Biochemist: Which surface does this minibinder cover on its target, bacterial dihydrofolate reductase?

The target's sequence is MRIAMIAAMANNRVIGKDNKMPWHLPEDLRHFKAMTLGKPVVMGRKTFESIGRPLPGRHNIVISRQADLQIEGVTCVTSFEAAKRVAGDCEELVVIGGGQLYKQLLPQADRLYLTQINLDVDGDTFFPAWEDNEWQKTETQPSISADGLEYNFINLVKKC

The 89-residue starting binder is NRYEKLYERFFKLQFKKNKKKLDKIIEENIGINLYFFFIYVYDIVVDEIEKEIELDEEEEKILDKVLDEFMKEFDKKYEKKIKKLKKKR

Computed backbone of the complex, before any changes:
């Protein structure tokens, strides 16, 4: 089982400020669906509350310290080890956020699917820093949105 | 065009369905990450559209334009609501 993390960020790893992002990138919403559809997705409770309902076509797994939490259409667990067990025999499990979960799980991640947006903004929430000597870029897809926003879909694989 | 107006109407309906939840989260000062909200809205809209038509590259560009305008309008409404909530303090 591979552990992947998916995130969109501005320069300096900004993933949010004041509960939103200062960009609109529909191409990233399509990319997120393409990268996660048909896979188990793991998230923290605050991320699920932001979504509001289970994402269709994916096994939704929510990590929460509340052992008796029950949400229709969602598998609730109390740890990442439990999340891996309920994901079962899958090729790839995708961590979709938020920032605390990214930080906690980066040491265990095998792949990063990043959307790097070329935008300088202030932030209060960040994707964790990673070491360049531990990660290999395997794919980059630079592009420009309809509104002229430069961005890049970057795949990283953990070095052996 | 007719597909563009259908997409706009469909997005407005999804916001009606989720407005009460969004308002409650904002009022309780619990952060909502709009990125994840838009991921959900995109997913639902595309699934409903694909039940009726197959999206080609031209139709995807129209969808992207409509979605971008929608997100910009939503950000303005969200900022206005947050400012009202902060003034109540």
């Amino acid at each position: 089982m591979r552990i992947a993390m998916i995130a969109a960020m501005a320069n300096n790893r900004v993933i949010g400020k004041d509960n939103k992002m200062p960009w609109h990138l529909p191409e990233d919403l399509r990319h997120f669906k393409a990268m996660t559809l048909g896979k188990p997705v793991v998230m923290g409770r605050k991320t699920f509350e932001s979504i509001g309902r289970p994402l269709p076509g994916r096994h939704n797994i929510v990590i929460s310290r509340q052992a008796d939490l029950q949400i229709e259409g969602v598998t609730c667990v109390t740890s990442f080890e439990a999340a891996k067990r309920v994901a079962g025999d899958c090729e790839e499990l995708v961590v979709i956020g938020g920032g605390q979960l990214y930080k906690q799980l980066l040491p265990q991640a095998d792949r990063l699917y990043l959307t790097q947006i070329n935008l300088d903004v202030d932030g209060d929430t960040f994707f964790p820093a990673w070491e360049d000597n531990e990660w290999q870029k395997t794919e980059t897809q630079p592009s420009i949105s309809a509104d002229g926003l430069e961005y890049n879909f970057i795949n990283l694989v953990k070095k052996c | 065009n007719r597909y563009e107006k259908l997409y706009e109407r469909f997005f407005k309906l999804q916001f009606k369905k989720n407005k009460k939840k969004l308002d409650k989260i904002i009022e309780e000062n619990i952060g909502i990450n709009l990125y994840f909200f838009f991921i959900y809205v995109y997913d639902i809209v595309v699934d409903e559209i694909e039940k009726e038509i197959e999206l080609d590259e031209e139709e995807e560009k129209i969808l992207d334009k409509v979605l971008d305008e929608f997100m910009k309008e939503f950000d303005k409404k969200y900022e206005k609501k947050i400012k009202k909530l902060k003034k109540k303090r």

Structural biologist: It covers a largely hydrophobic cleft with a charged rim. The binder's second helix lies against target L29, F32, I51 and L55, while its third crosses target H24 and P26. All structures and binding changes here are computed, and none is confirmed by measurement.

Biochemist: The start is our working design. What does E to R at position 79 do?

Structural biologist: Predicted binding is unchanged. In the third helix, binder E79 forms a salt bridge with target K20, whereas arginine only grazes target M21. That bridge appears dispensable.

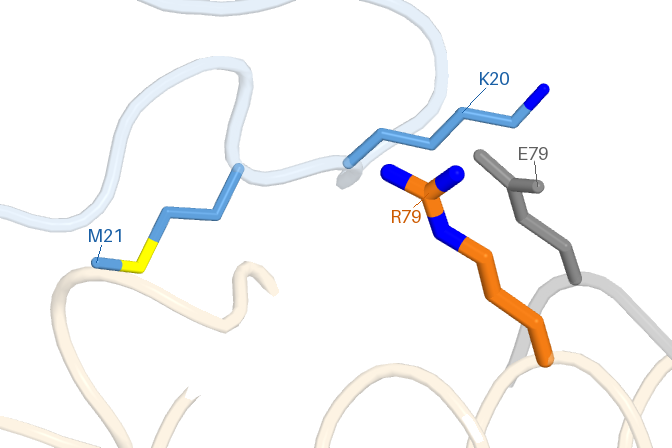
E to R at binder position 79, with the old side chain gray, the new one orange, and target K20 and M21 blue. The close-ups each come from a single predicted structure, whose polar contacts are dashed; the text counts only contacts that most of the models share.

Biochemist: And Y to F at position 78?

Structural biologist: There is no real change in predicted binding. The third-helix tyrosine just brushes target N19, and phenylalanine makes no lasting contact, so the hydroxyl seems to add little.

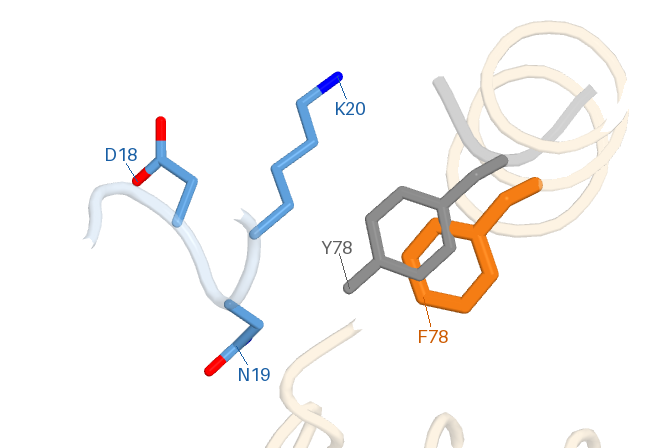
Y to F at binder position 78, with target D18, N19 and K20.

Biochemist: What about F to L at position 37 with D to S at position 64?

Structural biologist: Predicted binding is reduced. In the second helix, leucine skims target S50 and I51, much as phenylalanine skims S50. In the third, serine gives up aspartate's packing against target P26 and its salt bridge to target R30, keeping only faint contact with P26 and E27. Either edit could be responsible.

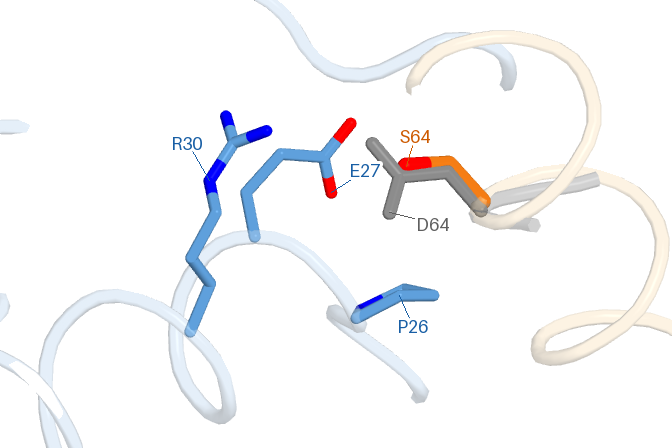
D to S at binder position 64, with target P26, E27 and R30.

Biochemist: How does Y to R at position 42 fare?

Structural biologist: It leaves predicted binding about level. This second-helix tyrosine rests against target L29, R30 and K33. Arginine keeps the first two contacts but brings like charge near R30, and binder F38 loses target L29. Arginine's long hydrocarbon stem may partly stand in for the ring.

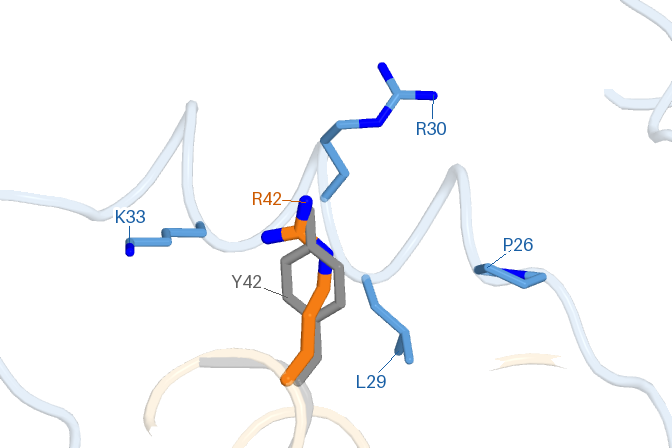
Y to R at binder position 42, with target P26, L29, R30 and K33.

Biochemist: What follows from N to Y at position 33?

Structural biologist: Weaker predicted binding. Binder N33, in the loop before the second helix, makes a backbone hydrogen bond to target S50. The tyrosine candidate cannot be placed reliably, so its contacts are unknown, though a bulky ring might disturb this loop.

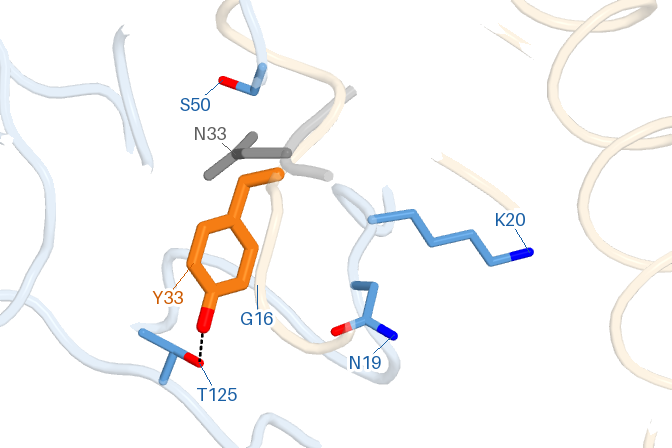
N to Y at binder position 33, with target residues including N19, K20 and S50.

Biochemist: Take I to R at position 30 together with I to W at position 44.

Structural biologist: Predicted binding stays about the same. Neither the loop position, 30, nor the second-helix position, 44, touches the target consistently before or after, which may explain the tolerance.

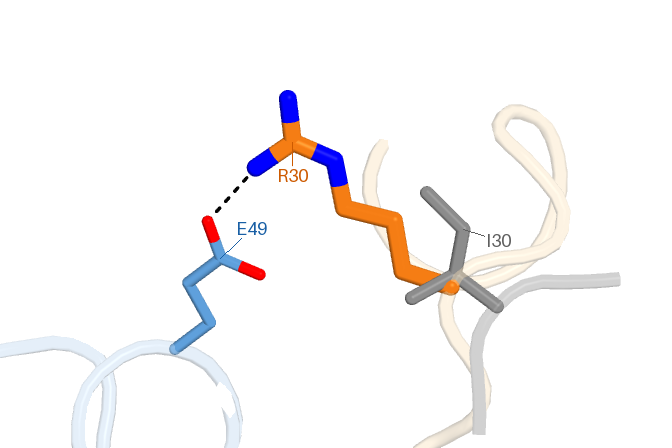
I to R at binder position 30, with target E49.

Biochemist: What happens with M to F at position 71?

Structural biologist: Predicted binding is unchanged. From the third helix, methionine spans target H24, P26 and L29, while phenylalanine keeps only L29. Binder F38, Y42 and L67 also lose some packing, but binder D75 gains a salt bridge to target K20, perhaps compensating.

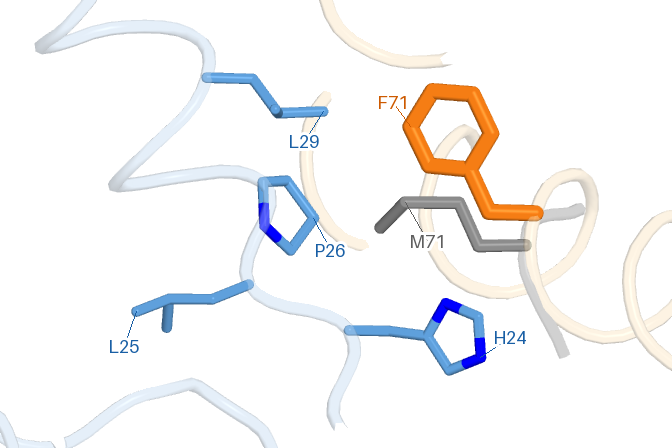
M to F at binder position 71, with target H24, L25, P26 and L29.

Biochemist: And F to E at position 37?

Structural biologist: Predicted binding is much weaker. Binder F37 hardly meets target S50, and the glutamate candidate has no trustworthy placement, so contacts don't explain the drop. Possibly the ring supports the binder's own fold, where a charge would be costly.

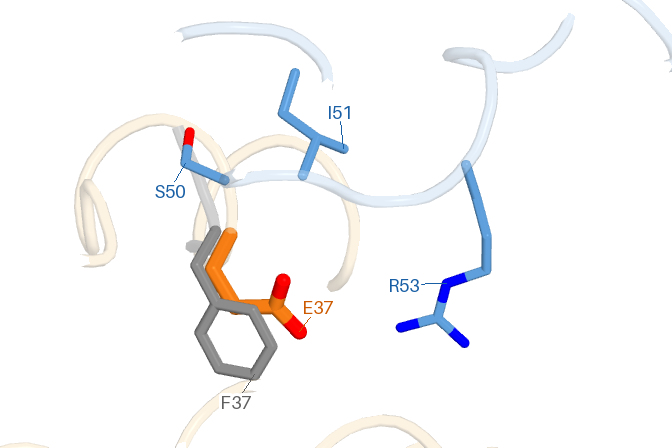
F to E at binder position 37, with target S50, I51 and R53.

Biochemist: What does M to I at position 71 give?

Structural biologist: It reduces predicted binding. Isoleucine keeps target H24 but loses P26 and L29. Since methionine and the tolerated phenylalanine both reach L29, the shorter, branched side chain probably lacks the necessary reach.

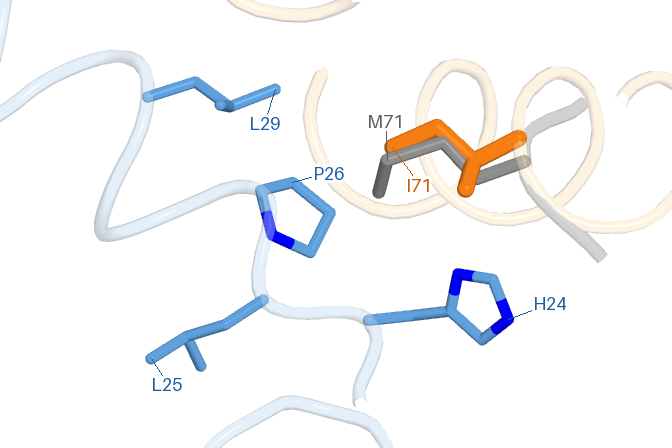
M to I at binder position 71, with target H24, L25, P26 and L29.

Biochemist: How about D to L at position 64?

Structural biologist: Predicted binding is improved, and this candidate replaces the start as the working design. Aspartate pairs with target R30 but sits near the negative target E27. Leucine forfeits the bridge, removes the repulsion and lies against both P26 and E27. Serine also removes the charge but scarcely makes contact, so packing may matter too, although its accompanying edit clouds the comparison.

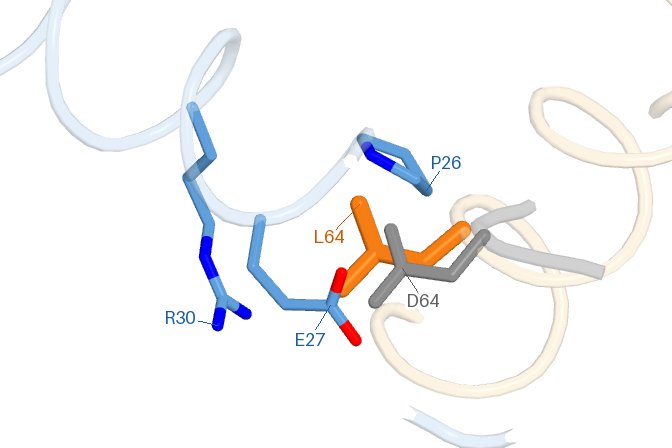
D to L at binder position 64, with target P26, E27 and R30.

Biochemist: On that background, what does D to F at position 43 do?

Structural biologist: It weakens predicted binding. This second-helix aspartate touches target K33 and P56 and forms salt bridges with K33 and R58. Phenylalanine spreads across target F32, K33, L55, P56 and R58, but broader packing apparently cannot replace charge pairing at this basic patch.

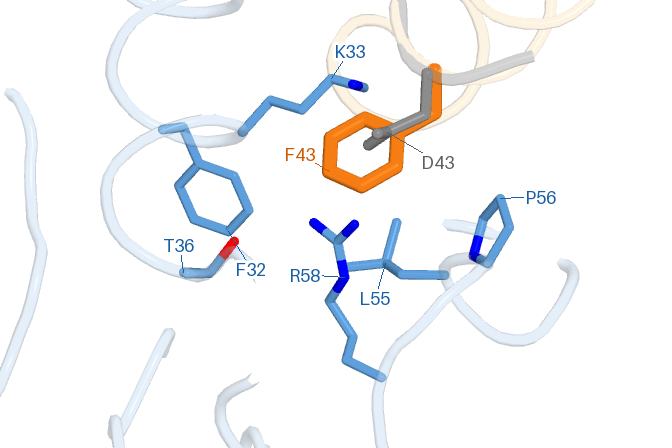
D to F at binder position 43, with target residues including F32, K33, L55, P56 and R58.

Biochemist: And Y to H at position 40?

Structural biologist: Predicted binding holds steady. Tyrosine, on the second helix, lies against target I51, R53 and L55. Histidine loses L55, keeps the others and hydrogen bonds to the I51 backbone, plausibly an even trade. The working design keeps tyrosine.

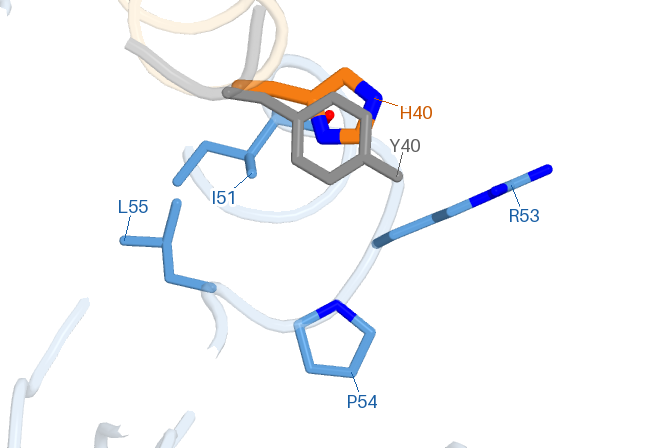
Y to H at binder position 40, with target I51, R53, P54 and L55.

Biochemist: What about Y to F at position 40 plus D to P at position 43?

Structural biologist: Predicted binding is greatly reduced, and the modelled arrangement is too uncertain to assign new contacts. Proline cannot make the salt bridges to target K33 and R58 and tends to break helices. That makes it the likelier cause, but neither edit is tested alone.

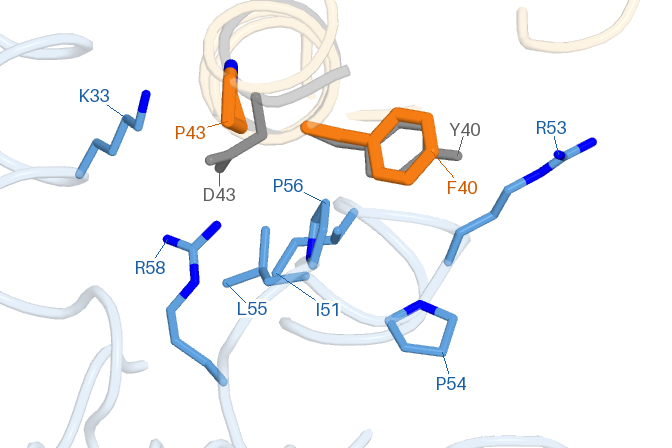
Y to F at binder position 40 and D to P at position 43, with target residues including K33, I51, R53, L55 and R58.

Biochemist: How do L to F at position 22 and D to A at position 68 fare together?

Structural biologist: Predicted binding is stronger, and both join the working design. Position 22, in the first helix, has no stable target contact with either side chain. In the third helix, alanine keeps aspartate's contact with target P26 without placing negative charge near target D147. Elsewhere, binder N29 gains packing with target E49, while binder K24 comes near the like-charged target R53. Relief of repulsion at D147 is plausible, but the edits' contributions cannot be separated.

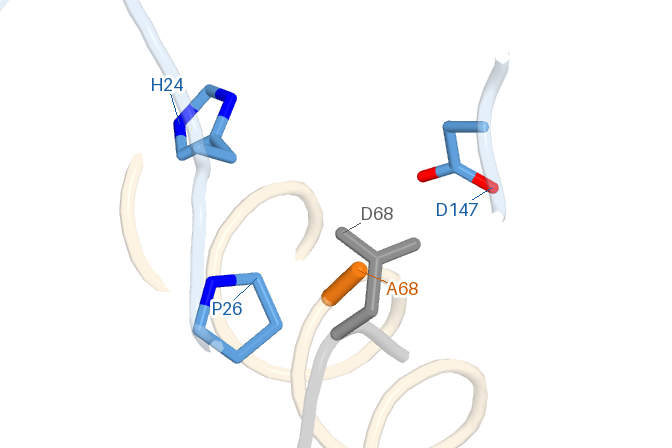
D to A at binder position 68, with target H24, P26 and D147.

Biochemist: What is the effect of F to S at position 36?

Structural biologist: Predicted binding is reduced. From the second helix, the ring nestles among target T47, S50, I51 and I96, whereas serine reaches only S50 and I51. Binder Y35 also loses target A8, and binder D43 its bridge to target K33. A small polar group probably leaves this pocket underfilled.

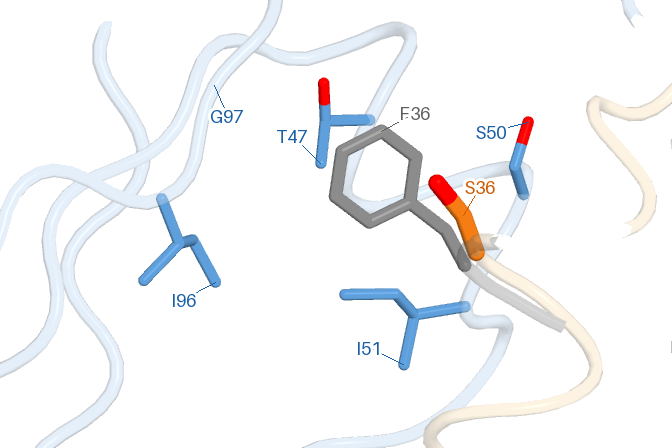
F to S at binder position 36, with target T47, S50, I51, I96 and G97.

Biochemist: And D to N at position 75?

Structural biologist: This improves predicted binding and is carried forward. The third-helix aspartate hydrogen bonds to target H24, while asparagine only grazes M21 and H24. Binder M71 gains target M21, but binder F38 and Y42 lose target L29 and K33 respectively, and binder E69 nears the like-charged target D147. These mixed shifts don't clearly explain the gain.

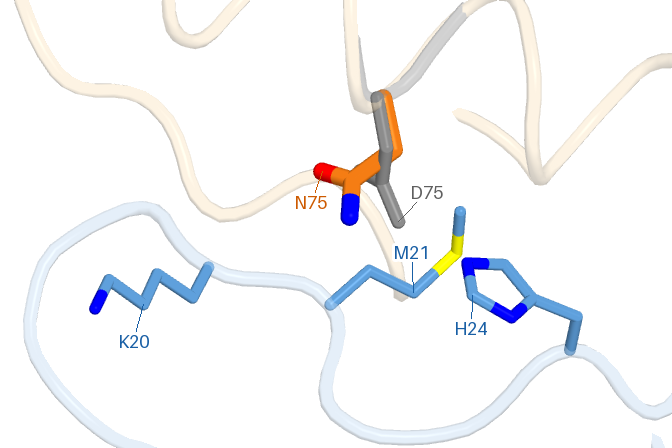
D to N at binder position 75, with target K20, M21 and H24.

Biochemist: What does I to V at position 26 do?

Structural biologist: Predicted binding is weaker, so isoleucine stays. Neither side chain holds a target contact from this first-helix position, and binder F38 even regains target L29. The contacts offer no explanation, though a smaller residue might loosen the binder's internal packing.

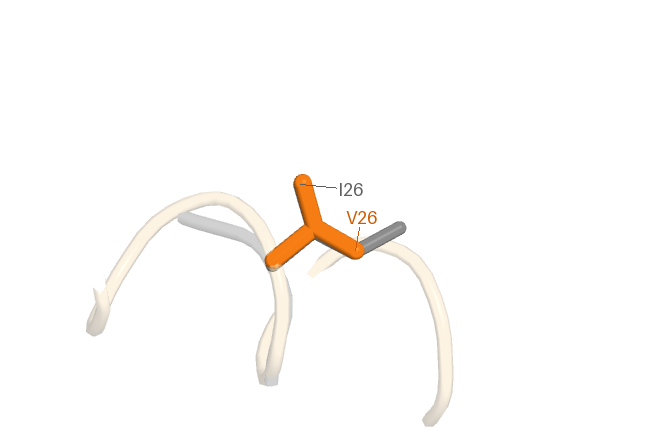
I to V at binder position 26, with no target residue close enough to be drawn.

Biochemist: Which design is best overall?

Structural biologist: The one combining L to F at position 22, D to L at position 64, D to A at position 68 and D to N at position 75. Its predicted binding is far stronger than the start's, and its interface is modelled with confidence.

Its sequence is NRYEKLYERFFKLQFKKNKKKFDKIIEENIGINLYFFFIYVYDIVVDEIEKEIELDEEEEKILLKVLAEFMKEFNKKYEKKIKKLKKKR

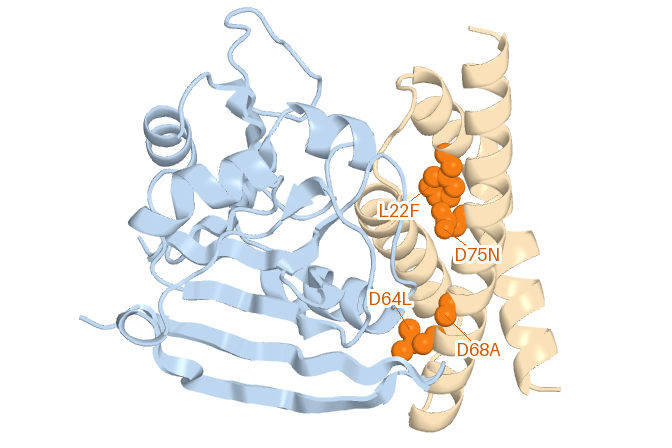
The final complex, with the target pale blue, the binder pale orange and side chains that differ from the start as orange spheres.

Biochemist: So what does this target want from a binder?

Structural biologist: The predictions favor a helix that fills the cleft with aromatic and nonpolar side chains: binder Y35, F36, I39 and Y40. Y35, which also hydrogen bonds to target D28, and I39 are never edited, so their roles rest on contacts alone. Position 36 appears to need bulk, while 40 tolerates histidine. At the rim, they favor an acid at binder position 43, facing target K33 and R58.

Along the third helix, they favor uncharged residues: leucine at 64 against target P26 and E27, asparagine at 75, a side chain at 71 that reaches target L29, and alanine at 68, seen only alongside binder F22. They argue against glutamate at binder position 37, tyrosine at 33, probably proline at 43, and shrinking binder I26, even though it lies off the interface.